# An antibody Fv against a Burkholderiales DUF4936 domain-containing protein

Target, a DUF4936 domain-containing protein from Burkholderiales: MARRLYVYYRVPQALLAATVAAVRQVQTALAAAHPGLQTELLRRPELRDGEVTLMETYAGPLSEAVFAAITQATSALPQPRHSEWFQPLE

Starting Fv, with heavy and light chains each numbered sequentially: VH: EVKLQQSGAELARPGTSVKLSCKASGYTFTLHNMQWIKQRPGQGLEWIGAVVPFIGGTRFSQKFKGKATLTADKSSSTAYMQLSSLSSEDSAVYFCARLFVTASGGFNQAFDYWGQGTSVTVSA VL: DIVMTQSQKFMSTSIGDRVSITCKASQNVDNYVAWYQQKPGQSPKLLIYSASKRYTGVPDRFIGSESGTDFTLTISNMQSEDLADYFCQQSYGSPWAFGAGTKLELK

Here is the predicted structure of the unmutated complex.
């Protein structure tokens, strides 16, 4: 069953470009290493307290091993990391 | 069995550098980040930084930027920490430790296996 | 920076006792707290992660709990091998931080 993981946090505008580059590098590496894993990087259109809200998305067969890989690879990205799990409606 | 084997004790003079090693075995090196932690005698633990072997990245506590350089060699499953411009404040035991994560723990980060520690003594 | 405060540096206890070690975070850290045991001349060992979950192989007598920013490690039936230093650690915000430790001693 394909699950979806959404991870979000806020980033000061001064750190936005570096953070986006770091996330894209990590997501590209994860997608290459884990067939079927789909990734996206989104932002809220509006600022929250003068900061940009980024959202990393992960979709596909998110086994324990794939989730651990995501967590290890993203551990240097902004914290705290807020996450929500979803599954498709059938 | 997971094992982290650290290099031997270092005796150094102020202003010099030392390079510590941490050889991992019993698991796939690129699947777990490696942390470095400082413990001065009679004091608590300080997180220095981490290396992410999967992508070759590093992260440091602001306090240790410029002091510590972290690298990893995937072919030998070994993480390295170089400490530069040594002073008496750098005298401590330095641990490497493996990052533990699990789906049930979310993004909690803890350190499940630790090396035995490397003592660094800086004296004139 | 987030500070983790272990206000008791030493605690006297007896074999078989129930002992509780406390740690207070300087701000909300959610459940992003771990506990470690360290014996003299040894490296730390992970006991508890996510504030209350036991790491594999850790005896059931080690119990982690939380209330707001207060975190507690309880040993329900103190054994001789439990005499050690205990440290809390937060992983909510960088830099990750440890408490200064609490040493359990025999009365």

All structures here are predicted, and every outcome is computed from their interfaces rather than measured.

Design 1. Alanine in place of light Ser94 is predicted to be neutral. This CDR-L3 serine only grazes target Gln79, and alanine makes no lasting contact, so the hydroxyl appears dispensable. The starting Fv remains the parent, the best design so far.

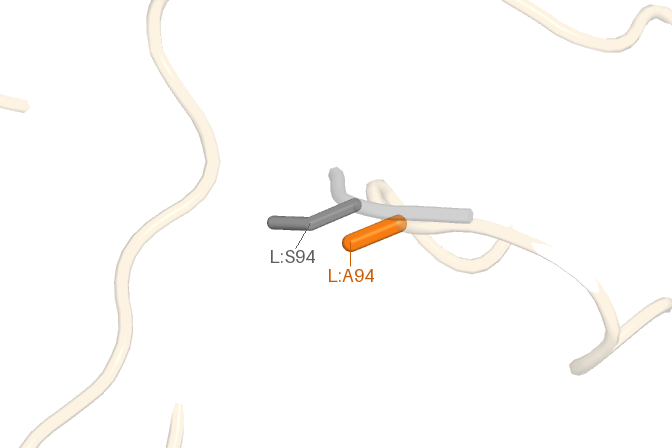
Alanine in place of light Ser94, with the old side chain gray and the new orange; target residues, blue in close-ups, are too distant to appear here. Dashes in these pictures mark polar contacts in a single prediction; the text goes by what most predictions agree on, which may be fewer bonds.

Design 2. Alanine in place of heavy His32 ranks about level with the parent, which is retained. In CDR-H1, the histidine hydrogen-bonds to target Gln72, which alanine scarcely reaches. That bond seems to contribute little.

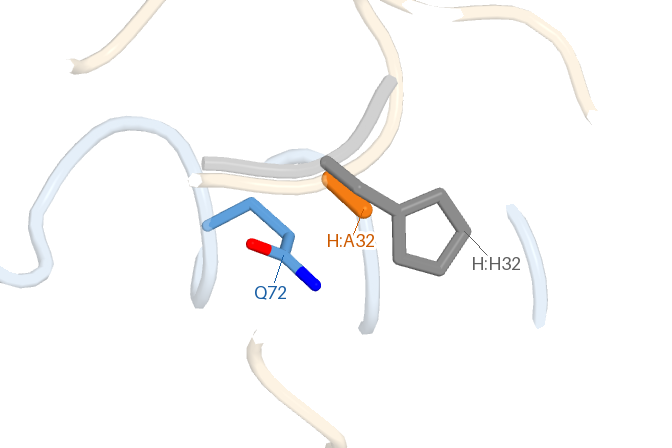
Alanine in place of heavy His32, beside target Gln72.

Design 3. Arginine in place of heavy Asn33 brings a large predicted loss and is discarded. The CDR-H1 asparagine lies against target Gln72 and hydrogen-bonds to both it and target Ser75. With arginine, the Fv cannot be placed reliably, so the new contacts are unknown. A long, charged side chain may not fit this close polar junction.

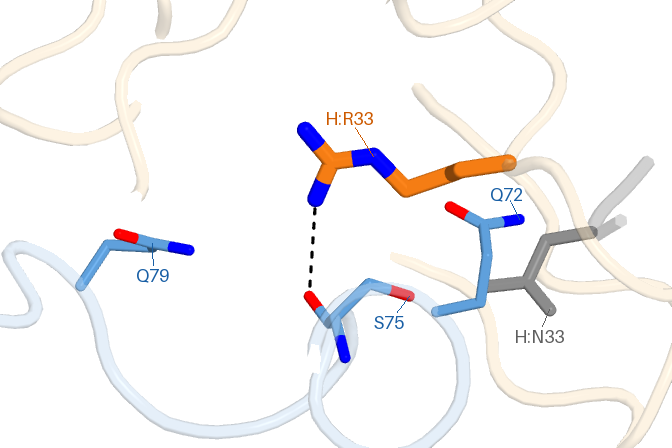
Arginine in place of heavy Asn33, with target Gln72, Ser75 and Gln79.

Design 4. Asparagine in place of heavy Arg59 leaves the ranking essentially unchanged, and the parent stands. The shorter CDR-H2 side chain still rests on target Ala76 but no longer hydrogen-bonds to its backbone, apparently at little cost.

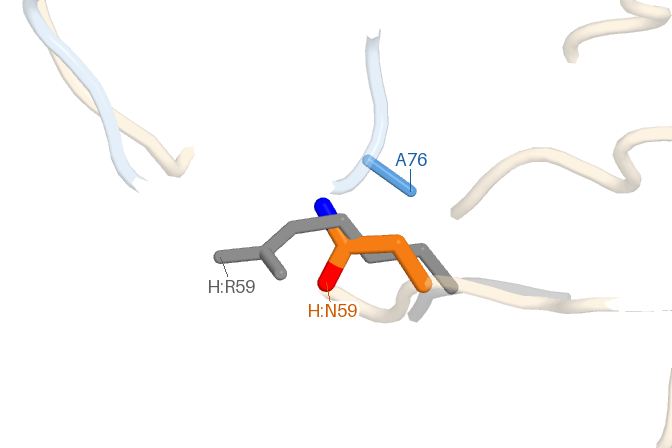
Asparagine in place of heavy Arg59, beside target Ala76.

Design 5. With glutamine in place of heavy Asn33, the Fv is less likely to bind, by the model. It docks differently, and the residue trades its bonds to target Gln72 and Ser75 for a bond to the backbone of target Leu77 and contact with target Gln79. Glutamine keeps the amide and adds only a methylene, which points to length as the difficulty. Asparagine stays.

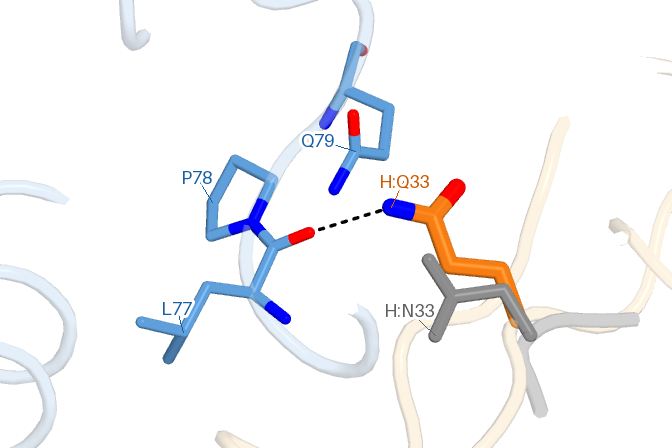
Glutamine in place of heavy Asn33, with the old binder overlaid on the new pose near target Leu77, Pro78 and Gln79.

Design 6. Valine in place of heavy Ile55 is predicted to be beneficial, and this design becomes the parent. The CDR-H2 isoleucine only brushes target Gln25, Val26, Ala29 and Ala73. Valine settles against target Val26, and its backbone hydrogen-bonds to target Gln25, suggesting that a smaller hydrophobic group lets the loop approach the helix. Elsewhere, heavy Arg59 moves its hydrogen bond from the backbone of target Ala76 to that of Ser75, while heavy Phe107 loses contact with target Val7.

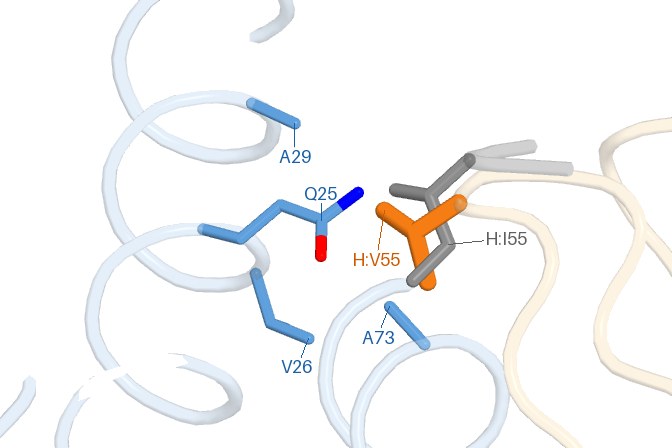
Valine in place of heavy Ile55, among target Gln25, Val26, Ala29 and Ala73.

Design 7. Serine in place of heavy His32, together with asparagine in place of heavy Val55, ranks far lower, and neither is kept. No reliable docking emerges. In the parent, the histidine only skims target Gln72, whereas the valine sits against target Val26. A polar amide on that nonpolar patch is a plausible cause, but the two effects cannot be separated.

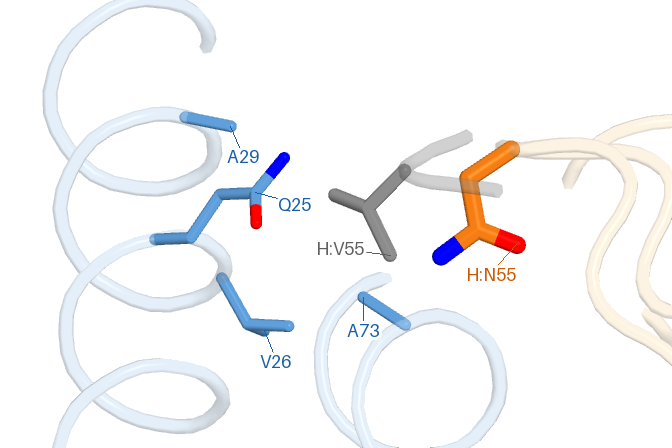
Asparagine in place of heavy Val55, among target Gln25, Val26, Ala29 and Ala73.

Design 8. Tyrosine in place of heavy Gln109 gives a predicted gain and is carried forward. The CDR-H3 glutamine hardly meets target Thr71, whereas tyrosine lies across target Thr71 and Ser75. The backbones of heavy Gly105 and light Ser91 gain hydrogen bonds to target Trp85 and Gln79, respectively, and heavy Phe107 regains target Val7, although some packing on target Gln79 is lost. The broad, rigid ring probably fills a gap and steadies the neighboring loops.

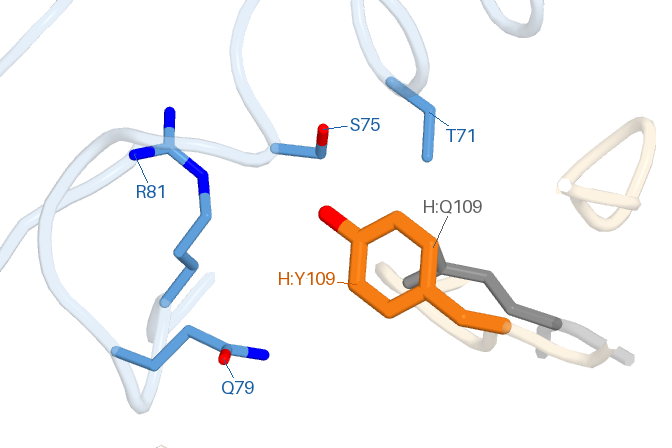
Tyrosine in place of heavy Gln109, with target Thr71, Ser75, Gln79 and Arg81.

Design 9. Isoleucine in place of heavy Leu99 is predicted to be strongly deleterious and is dropped. Both isomers press against target Gln72, but the backbone hydrogen bond from this CDR-H3 position disappears. Heavy Val101 also loses contact with target Gln72, and heavy Phe107 with target Phe67. Branching at the beta carbon, next to the main chain, may distort the loop.

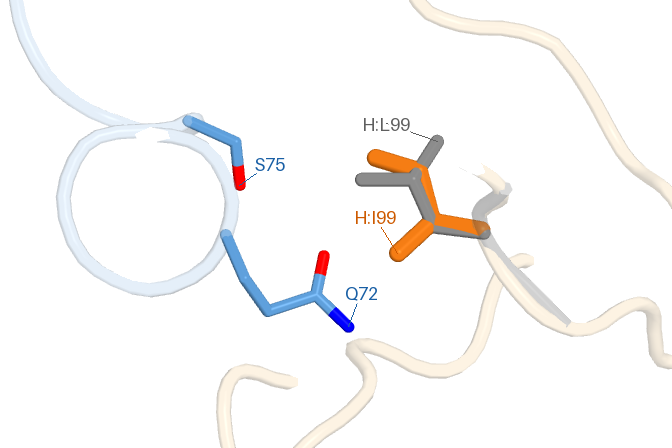
Isoleucine in place of heavy Leu99, beside target Gln72 and Ser75.

Design 10. Valine in place of heavy Leu99 ranks lower, so leucine remains. Valine preserves both the packing and the backbone bond to target Gln72, so its own contacts do not explain the loss. Farther along the loop, heavy Gly105 loses its bond to target Trp85. Valine is also beta-branched and may disturb CDR-H3, though less than isoleucine does.

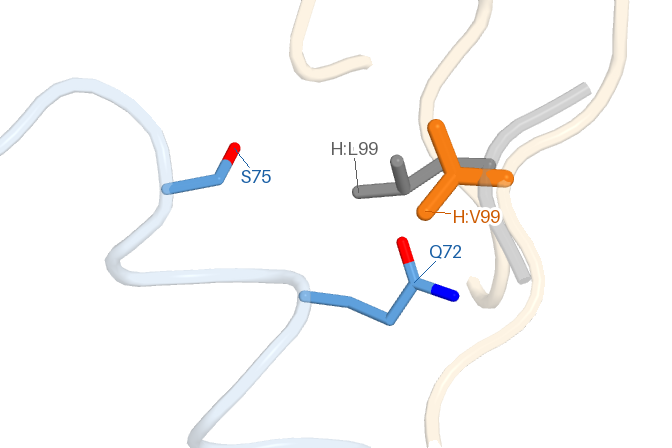
Valine in place of heavy Leu99, beside target Gln72 and Ser75.

Design 11. Alanine in place of heavy Tyr109 makes the Fv far less likely to bind, by the model. A methyl group cannot replace the ring's contacts with target Thr71 and Ser75. Backbone bonds to the target from heavy Val55, heavy Gly105 and light Ser91 also vanish, supporting the idea that tyrosine braces the wider interface. The parent keeps it.

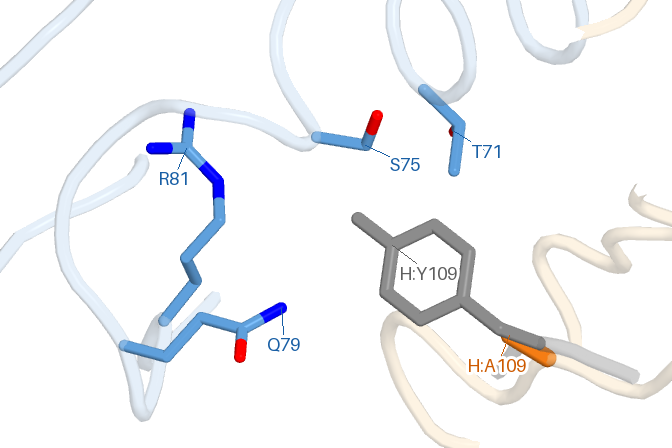
Alanine in place of heavy Tyr109, with target Thr71, Ser75, Gln79 and Arg81.

Design 12. Serine in place of heavy Asn33 and lysine in place of heavy Arg59 together rank higher, and both enter the parent. Serine keeps the bond from its own backbone to target Gln72 but gives up asparagine's other hydrogen bonds. Lysine reproduces arginine's contacts, resting on target Ala76 and bonding to target Gln79 and the Ser75 backbone. New packing of heavy His32 on target Gln72, and of heavy Val55 on target Gln25, suggests that slimmer side chains allow a closer fit. Neither mutation can be credited alone.

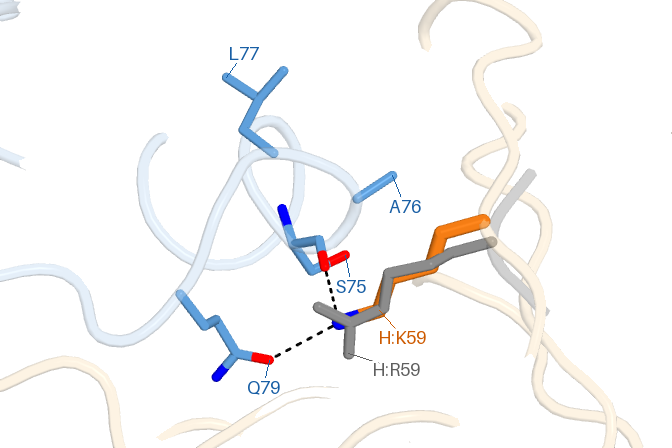
Lysine in place of heavy Arg59, with target Ser75, Ala76, Leu77 and Gln79.

Design 13. Alanine in place of heavy Val101, with serine in place of light Gly93, is predicted to be neutral, and neither is adopted. In CDR-H3, valine's packing on target Ala68, Thr71 and Gln72 dwindles to glancing contact. In CDR-L3, glycine grazes target Gln79, and serine grazes target Pro80 as well. Either the valine is dispensable or the serine offsets its loss.

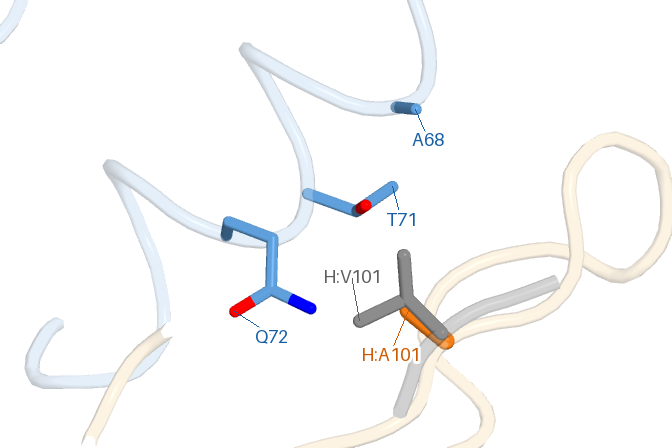
Alanine in place of heavy Val101, with target Ala68, Thr71 and Gln72.

Design 14. Histidine in place of heavy Ser33 produces a large predicted loss, and serine stays. The Fv shifts: instead of bonding to target Gln72, the residue meets target Ala76, Pro78 and Gln79 and bonds to the target's Leu77 backbone. Heavy His32 loses its hold on target Gln72 too. Like arginine and glutamine, histidine seems too large for this position.

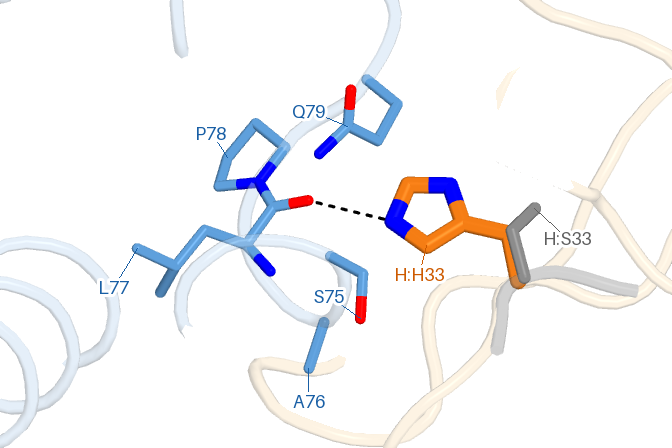
Histidine in place of heavy Ser33, with the old binder overlaid on the new pose near target Ser75 through Gln79.

Design 15. Valine in place of heavy Thr58 brings no appreciable predicted change and is not carried forward. These similarly shaped residues make only marginal contact from CDR-H2 to target Ala76, which may be why exchanging a hydroxyl for a methyl matters little.

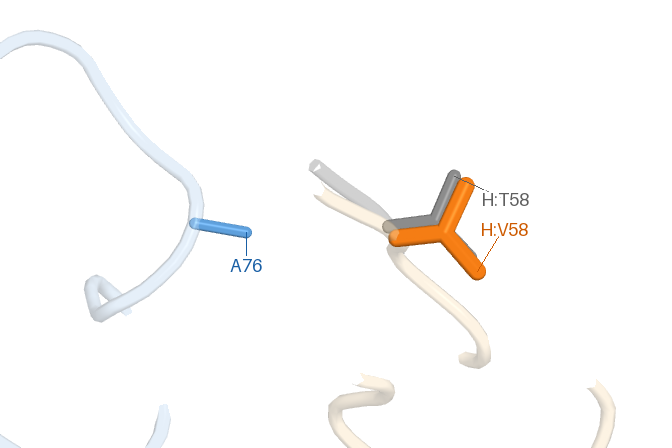
Valine in place of heavy Thr58, beside target Ala76.

The best overall is design 12: VH: EVKLQQSGAELARPGTSVKLSCKASGYTFTLHSMQWIKQRPGQGLEWIGAVVPFVGGTKFSQKFKGKATLTADKSSSTAYMQLSSLSSEDSAVYFCARLFVTASGGFNYAFDYWGQGTSVTVSA VL: DIVMTQSQKFMSTSIGDRVSITCKASQNVDNYVAWYQQKPGQSPKLLIYSASKRYTGVPDRFIGSESGTDFTLTISNMQSEDLADYFCQQSYGSPWAFGAGTKLELK

It carries heavy Ser33, Val55, Lys59 and Tyr109 with the original light chain. It ranks far higher than the starting Fv, and its interface is predicted with confidence.

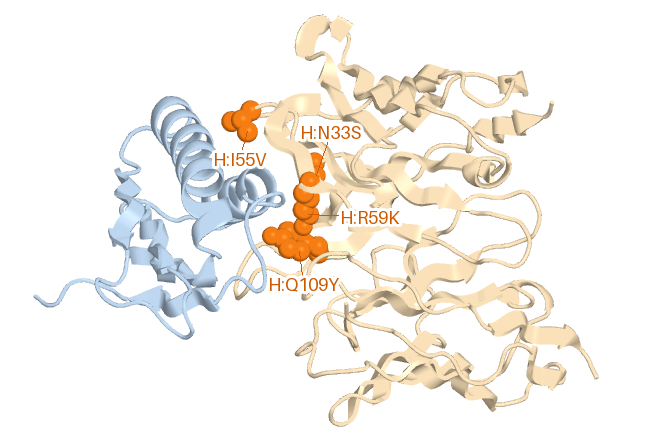
The final complex, with the target pale blue, the binder pale orange and the side chains that differ from the start as orange spheres.

The predictions favor a binder seated closely on the target helix bearing Thr71 and Gln72. Heavy Ser33 and Leu99 hold target Gln72 through their backbones, while heavy Tyr109 covers target Thr71 and Ser75. On one flank, heavy Phe54 and Val55 meet the nonpolar surface around target Val26 and Ala29. On the other, heavy Phe107 reaches the target's strands, and heavy Lys59 joins light Ser91, Tyr92 and Trp96 in bonding to target Gln79. The roles of the phenylalanines and these light residues rest on modelled contacts alone.

In the heavy chain, the favored choices are a small polar residue at 33, a compact hydrophobic one at 55, leucine at 99 and an aromatic ring at 109. Heavy 58, heavy 59 and light 94 appear more tolerant, and heavy 32 accepts alanine. The predictions argue against residues larger than asparagine at heavy 33, beta-branching at heavy 99, removing the ring at heavy 109 and, less certainly, a polar side chain at heavy 55.